Binder design against the glycine cleavage system transcriptional repressor

The target is the glycine cleavage system transcriptional repressor, or a domain of it. Its site combines an exposed strand edge, a neighbouring helix and the adjoining loops.

Target sequence: MSQYLVITAVGTDRPGISNKVTRLVTESSCNIVDSRIASFGNEFTLIMLLSGTANAISRIENTLPLLGQQHDLITMMKRTSPHQEKDIFYTIDAFIESEDRPGLTEKFTDFLANRDIDLKTLSAQTLKKSENQNTFQIQITAEIFKECHIIEIQEEFESLCASLNVSGKINFYKN

Starting design, a 65-residue minibinder: MLLRFEIRSAADYDRARRELRRAGRRGELDEVQFRFHDSGSDSQYIADLLQDAHDALRESKRRRQ

In silico complex, binder last:
Amino acid sequence: MSQYLVITAVGTDRPGISNKVTRLVTESSCNIVDSRIASFGNEFTLIMLLSGTANAISRIENTLPLLGQQHDLITMMKRTSPHQEKDIFYTIDAFIESEDRPGLTEKFTDFLANRDIDLKTLSAQTLKKSENQNTFQIQITAEIFKECHIIEIQEEFESLCASLNVSGKINFYKN
Amino acid sequence: MLLRFEIRSAADYDRARRELRRAGRRGELDEVQFRFHDSGSDSQYIADLLQDAHDALRESKRRRQ
Repeated sequence: MSQYLVITAVGTDRPGISNKVTRLVTESSCNIVDSRIASFGNEFTLIMLLSGTANAISRIENTLPLLGQQHDLITMMKRTSPHQEKDIFYTIDAFIESEDRPGLTEKFTDFLANRDIDLKTLSAQTLKKSENQNTFQIQITAEIFKECHIIEIQEEFESLCASLNVSGKINFYKN
Repeated sequence: MLLRFEIRSAADYDRARRELRRAGRRGELDEVQFRFHDSGSDSQYIADLLQDAHDALRESKRRRQ
């Protein structure tokens, strides 16, 4: 019977630090189901979803805090269960482009949330167009888990872009 | 930039390594995500790939300086 554990490790980035955590996990006989690795400033961050026997998971719970102390990592752990996926009705790609303006990202994440559209990825970048002109770009992927009026959603998206004076595209894909 | 990989085979592993090296050299990489499928994946294979991802993130940071 498999048990599941989410672990997080955060600390000052340095060579080999991810391997310390990975070795701990593999030596406990846990499987790594998902992993996320990122840099934020000078910090290393690692999140893993682990699965294993009760004994294997318990070994991680008992040893990860010590590893954190030894390597100056802040660690957290939480028992969890497998995610049960819902049937996807639509997937969405959206791309927004504008001259740089604060708060644009929130406008579009609010648009999705108000319509029960599940954000999957969001990427936002500012690109230098010229010496005193910048272009701000937002790329979104999202999912809809219920039947809906996609034409109405598309019209509302276009209206939002018009009200914000930005260029935007939204595409829907039926599952 | 975020790179996400679904790892189901050795071919996926090889592709992920090439893409990580490219993104690291370009100074564009901020995050890597993996989904590991099939318990047939060797733990050393997974450990090596996670190390490659970390190395790519470090290379990307170095390039931005």

All structures are predicted, and each outcome comes from comparing computed interface scores, so nothing here is measured. The binder lays its second strand along the target's strand and its second helix across the adjacent surface. Each design is made from, and compared with, the best so far, called the template. Target residues are labelled as such; all others are the binder's.

1. Problem: How does Arg35Ile/Ala47Ser/Leu57Phe compare with the start? Solution: It ranks far lower and is dropped. In the template, Arg35 forms a salt bridge with target Asp34, Ala47 grazes target Thr22, and Leu57 rests on target Ile37 and Ala38. Isoleucine cannot pair charges and phenylalanine may crowd the strand, but no reliable complex emerges to test either idea.

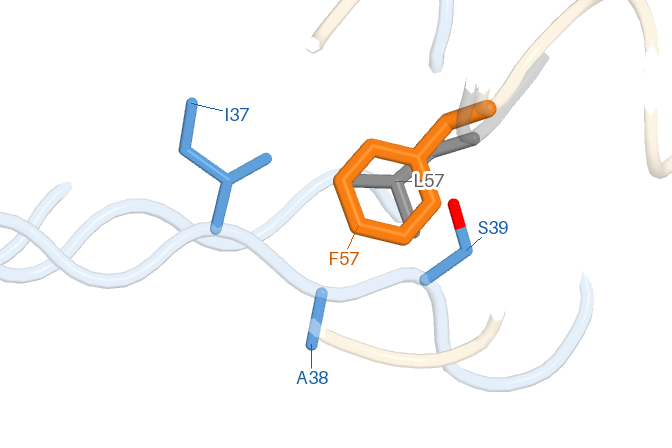
Leu57Phe near target Ile37, Ala38 and Ser39, with the old side chain gray, the new one orange and target residues blue, as in every close-up. These views use one predicted model apiece and draw its polar contacts as dashes; a bond that most other predictions lack is treated as absent in the text.

2. Problem: What does Val32Glu/Ser43Asn/Leu57Tyr do? Solution: Computed binding goes down sharply, and the template stays. Val32 pairs its backbone with target Ile37, while helix residue Ser43 touches target Thr26. The new design has no dependable placement. A charge near hydrophobic Ile37, or a ring at 57, could be responsible.

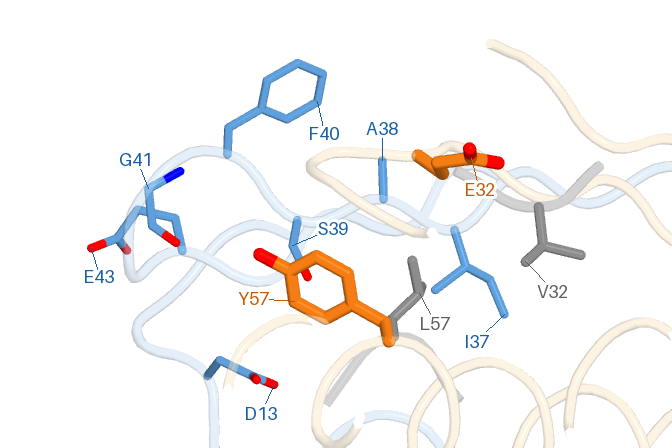
Val32Glu/Leu57Tyr overlaid on the template's pose, near target Ile37, Ala38 and Ser39.

3. Problem: What follows from Arg35Phe/Leu50Lys/Arg58Asn? Solution: The design is far inferior by the score and is discarded. It removes the arginines that pair with target Asp34 and Asp13, and puts a charge where helix residue Leu50 meets target Ile37. Any of these could hurt, and the resulting pose is too uncertain to distinguish them.

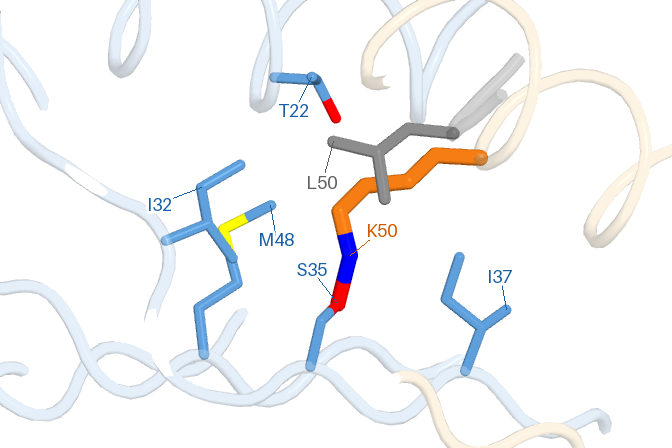
Leu50Lys among target Thr22, Ile32, Ser35, Ile37 and Met48.

4. Problem: How does Phe34Ile/Ser39Asp/Ile46Gln fare? Solution: It ranks higher and becomes the template. Ile34 keeps the strand pairing with target Ser35 and adds a backbone hydrogen bond to it. In the helix, Gln46 lies against target Ile32 as isoleucine did, but also hydrogen bonds to that residue's backbone and to target Asn31. Loop residue Asp39 only brushes target Asn31. The added bonds plausibly outweigh a lost one between Asp30 and target Ser39, though no replacement is isolated.

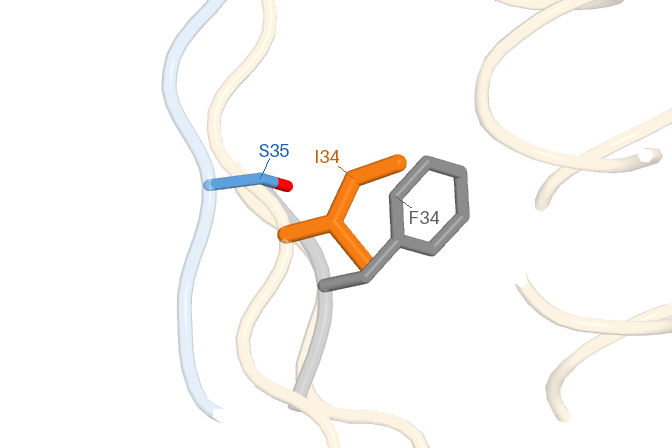
Phe34Ile beside target Ser35.

5. Problem: What is the effect of Glu31Phe/Arg35Tyr/Lys61Gln? Solution: The rank is about the same, so the template stays. Phe31 extends its contact from target Ala38 to Arg36. Tyr35 trades the salt bridge with target Asp34 for packing on target Val33 and Asp34, and sheds a like-charge approach to target Lys120. Gln61 loses a salt bridge with target Asp13. Gains and losses may cancel.

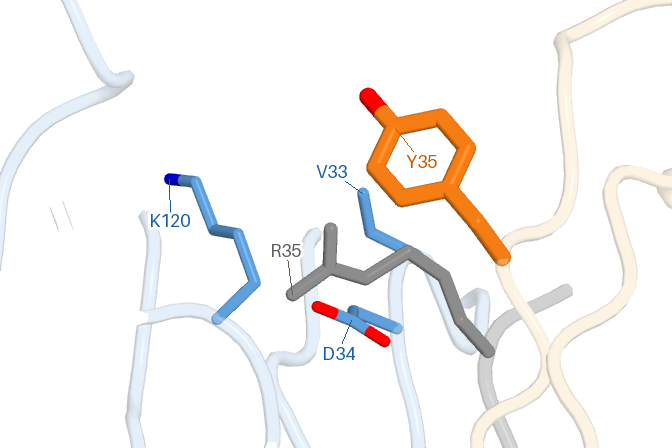
Arg35Tyr with target Val33, Asp34 and Lys120.

6. Problem: Where does Val32Leu/Ser43His/Lys61Asn rank? Solution: It ranks lower and is dropped. Leu32 preserves strand pairing, and His43 reaches beyond target Thr26 to Ser29, Asn31 and the backbone of Cys30. Asn61 swaps the salt bridge with target Asp13 for a hydrogen bond to target Ser39. Design 5 loses that bridge without falling, so the contacts offer no clear explanation.

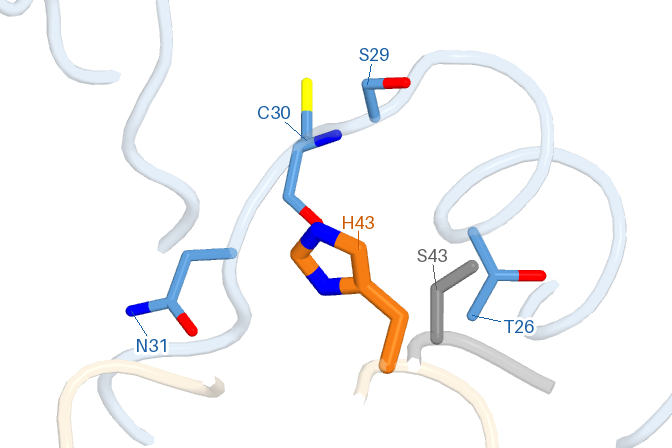
Ser43His with target Thr26, Ser29, Cys30 and Asn31.

7. Problem: What happens with Arg4Phe/Glu6Tyr/His54Phe? Solution: The modelled interaction gets weaker, and the template stays. On the first strand, position 4 shifts from target Thr121 to Thr141, while position 6 still makes no lasting contact. In the helix, Phe54 meets target Ser18, Ile37 and Leu46 but cannot make histidine's hydrogen bonds to target Asp13 and Ser18. Arg58 also leaves target Arg14 and Pro15. Losing this polar anchorage is a plausible cause.

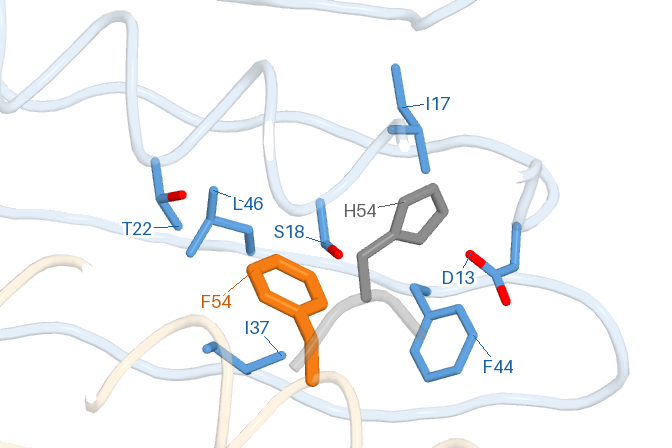
His54Phe among target Asp13, Ser18, Ile37, Phe44 and Leu46.

8. Problem: How does Gly40Leu/Ser43His/His54Arg compare? Solution: Computed binding goes down steeply, so it is set aside. The loop loses Gly40's backbone hydrogen bond to target Asn31, while His43 touches target Thr26 as serine did. Arg54 gains a salt bridge with target Asp13 and a bond to the backbone of target Arg14, but drops the hydrogen bond to target Ser18. The loop may need glycine's flexibility, or arginine may be too long here.

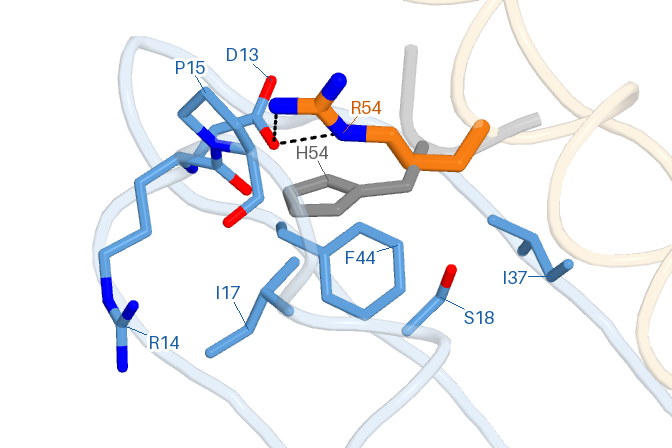
His54Arg near target Asp13, Arg14, Ser18 and Phe44.

9. Problem: What does Leu50Ile do alone? Solution: It is superior by the score and becomes the template. Ile50 keeps leucine's contacts with target Thr22, Ile32 and Ser35 and adds target Ile37, while Ala47 settles onto target Thr22. Although Ile34 loses its extra hydrogen bond, moving the side chain's branch point apparently gives a better fit between the target's helix and strand.

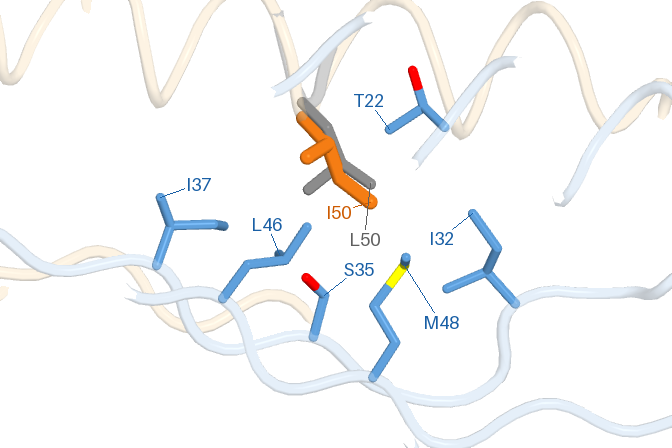
Leu50Ile among target Thr22, Ile32, Ser35 and Ile37.

10. Problem: Does Gln33Arg change the ranking? Solution: It is essentially unchanged, and the template stays. Both side chains lie against target Arg36. Arginine brings a like charge close, but Arg4 ceases to do so, which may offset the repulsion.

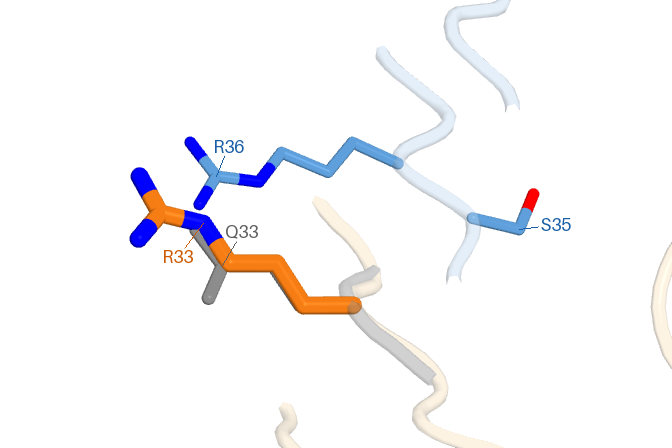
Gln33Arg beside target Ser35 and Arg36.

11. Problem: How does Ile50Phe fare? Solution: Computed binding holds level, and Ile50 is retained. The ring gives up target Ile32 but reaches target Arg36, Leu46 and Met48, while His54 shifts its packing from target Phe44 to Ile37. This largely hydrophobic patch seems to accept more bulk without rewarding it.

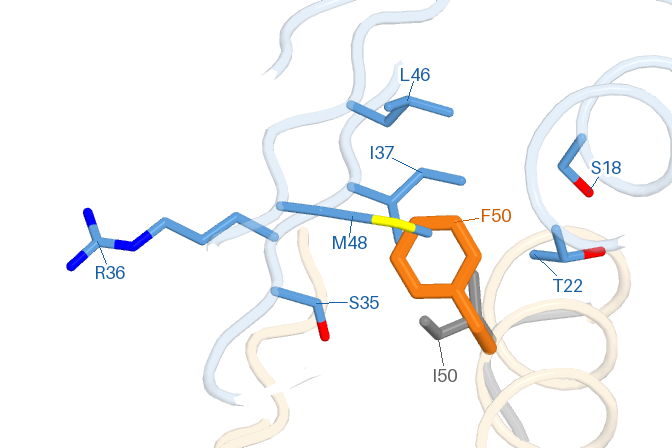
Ile50Phe among target Thr22, Ser35, Arg36, Ile37, Leu46 and Met48.

12. Problem: What comes of Ile34Phe/Gln46Met/Lys61Leu? Solution: The design is inferior by the score and is dropped. Phe34 keeps strand pairing and touches target Ile37, while Leu61 loses lysine's faint contact with target Gly41 and Asn42. Met46 still meets target Ile32 but forfeits both of glutamine's hydrogen bonds. Together with design 4, this suggests that Gln46, Ile34 or both matter.

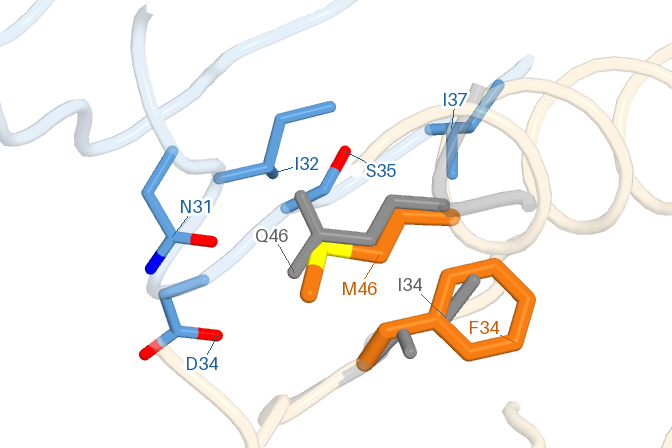
Ile34Phe/Gln46Met with target Asn31, Ile32, Ser35 and Ile37.

13. Problem: What is the effect of Glu31Ala? Solution: The design ranks about level, leaving the template in place. Alanine touches target Ala38 just as glutamate does, so the acidic group at this strand position appears dispensable.

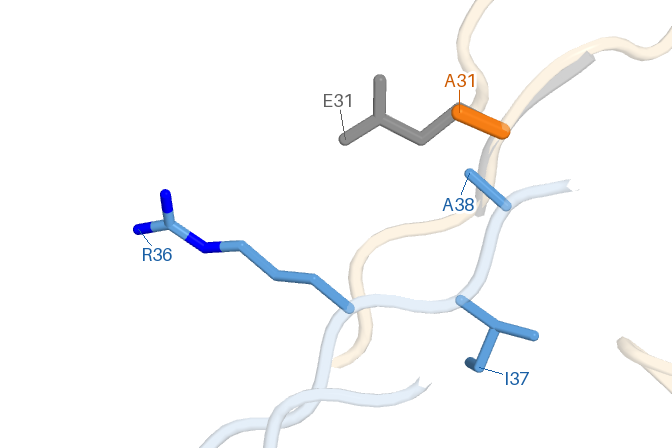
Glu31Ala near target Arg36, Ile37 and Ala38.

14. Problem: How does Gln33Arg/Gln51Asp/Lys61Arg compare? Solution: The modelled interaction gets stronger, making this the new template. Arg33 again lies on target Arg36. Where Gln51 only skims the target's helix, Asp51 hydrogen bonds to target Ser18, Asn19 and Thr22, whose polar groups suit a carboxylate. Arg61 turns a faint loop contact into a salt bridge with target Asp13 and a hydrogen bond to target Ser39. Since Gln33Arg alone is neutral, the gain probably comes from Asp51, Arg61 or both.

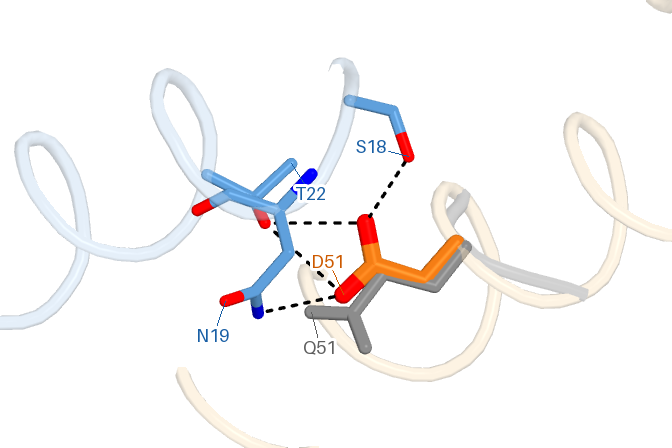
Gln51Asp with target Ser18, Asn19 and Thr22.

15. Problem: What does Arg33Trp/Asp38Thr/Asp39His do? Solution: The score hardly moves, and the template stays. Trp33 keeps the contact with target Arg36 without the like charge. Loop residues Thr38 and His39 merely brush target Asn31, where previously only Asp39 did. These positions appear tolerant.

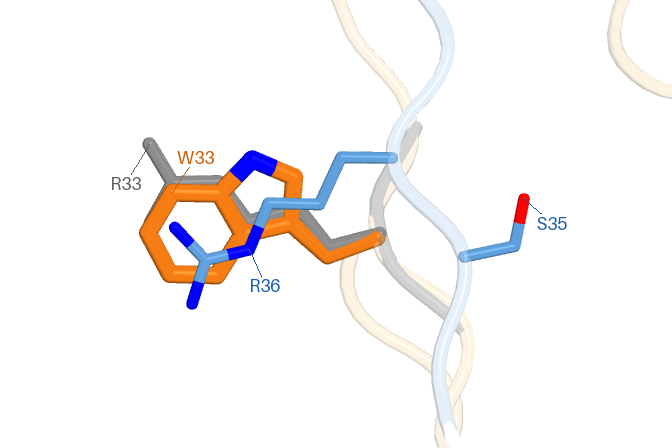
Arg33Trp beside target Ser35 and Arg36.

16. Problem: Where does Ala47Ile rank? Solution: It ranks lower, so Ala47 is kept. Isoleucine adds target Thr26 to alanine's contact with target Thr22, but Gln46 and Ile50 both lose their packing on target Ile32. The larger side chain probably props the binder's helix away from the target's strand.

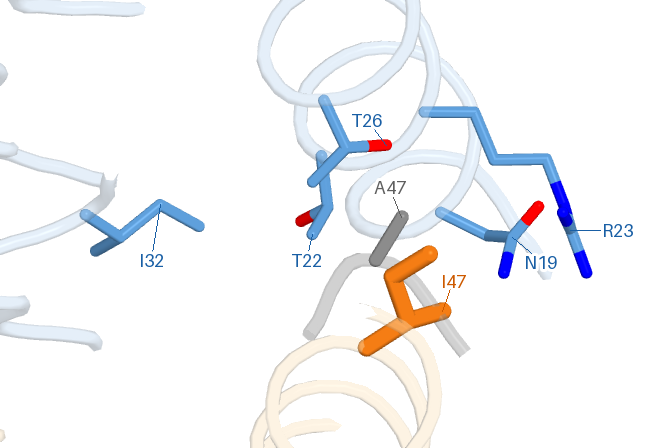
Ala47Ile near target Thr22, Thr26 and Ile32.

17. Problem: What follows from Ile34Asn/Gln46Phe/Arg58Lys? Solution: Computed binding goes down heavily, and the template stands. Asparagine favors strands less than Ile34, which pairs with target Ser35. Phenylalanine cannot reproduce Gln46's hydrogen bonds, and lysine may not match Arg58's spread over target Asp13, Arg14 and Pro15. With no trustworthy pose, these remain conjectures.

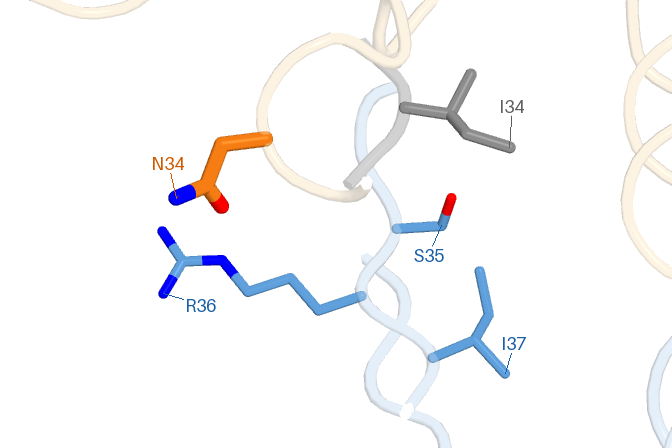
Ile34Asn overlaid on the template's pose, near target Ser35, Arg36 and Ile37.

The best overall is design 14, carrying Gln33Arg/Phe34Ile/Ser39Asp/Ile46Gln/Leu50Ile/Gln51Asp/Lys61Arg. It ranks far higher than the start, and its interface is predicted with confidence.

Final sequence: MLLRFEIRSAADYDRARRELRRAGRRGELDEVRIRFHDDGSDSQYQADLIDDAHDALRESRRRRQ

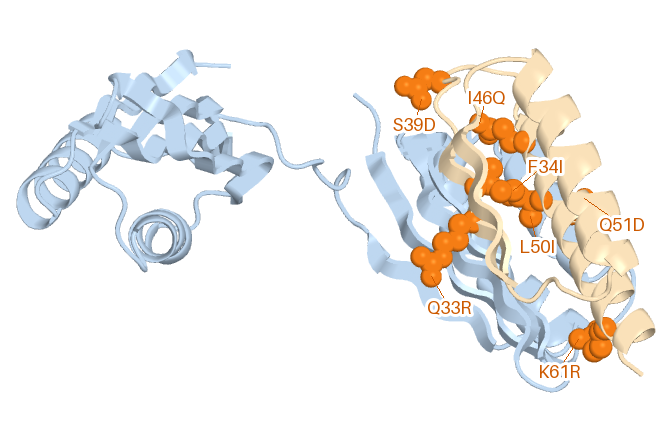
The whole final complex, with the target pale blue, the binder pale orange and side chains that differ from the start as orange spheres.

The predictions favor a binder whose Val32, Ile34 and Phe36 pair their backbones with target Ile37, Ser35 and Val33. Its helix does best with a small residue at 47 and a hydrophobic one at 50, where isoleucine beats leucine and phenylalanine ties with isoleucine. Leu57 covers target Ile37 and Ala38.

Around this core, the predictions favor polar partners, although these are tested only in combination: Gln46 for target Asn31 and the Ile32 backbone, Asp51 for target Ser18, Asn19 and Thr22, His54 for target Asp13 and Ser18, and Arg58 and Arg61 for target Asp13. Positions 31, 33, 38 and 39 look permissive.

The clearest thing to avoid is bulk at 47. Charges at 32 or 50, rings at 57, nonpolar residues at 46, and replacements of Gly40, His54 or Arg58 also warrant caution, since each accompanies a lower rank, though always alongside other changes.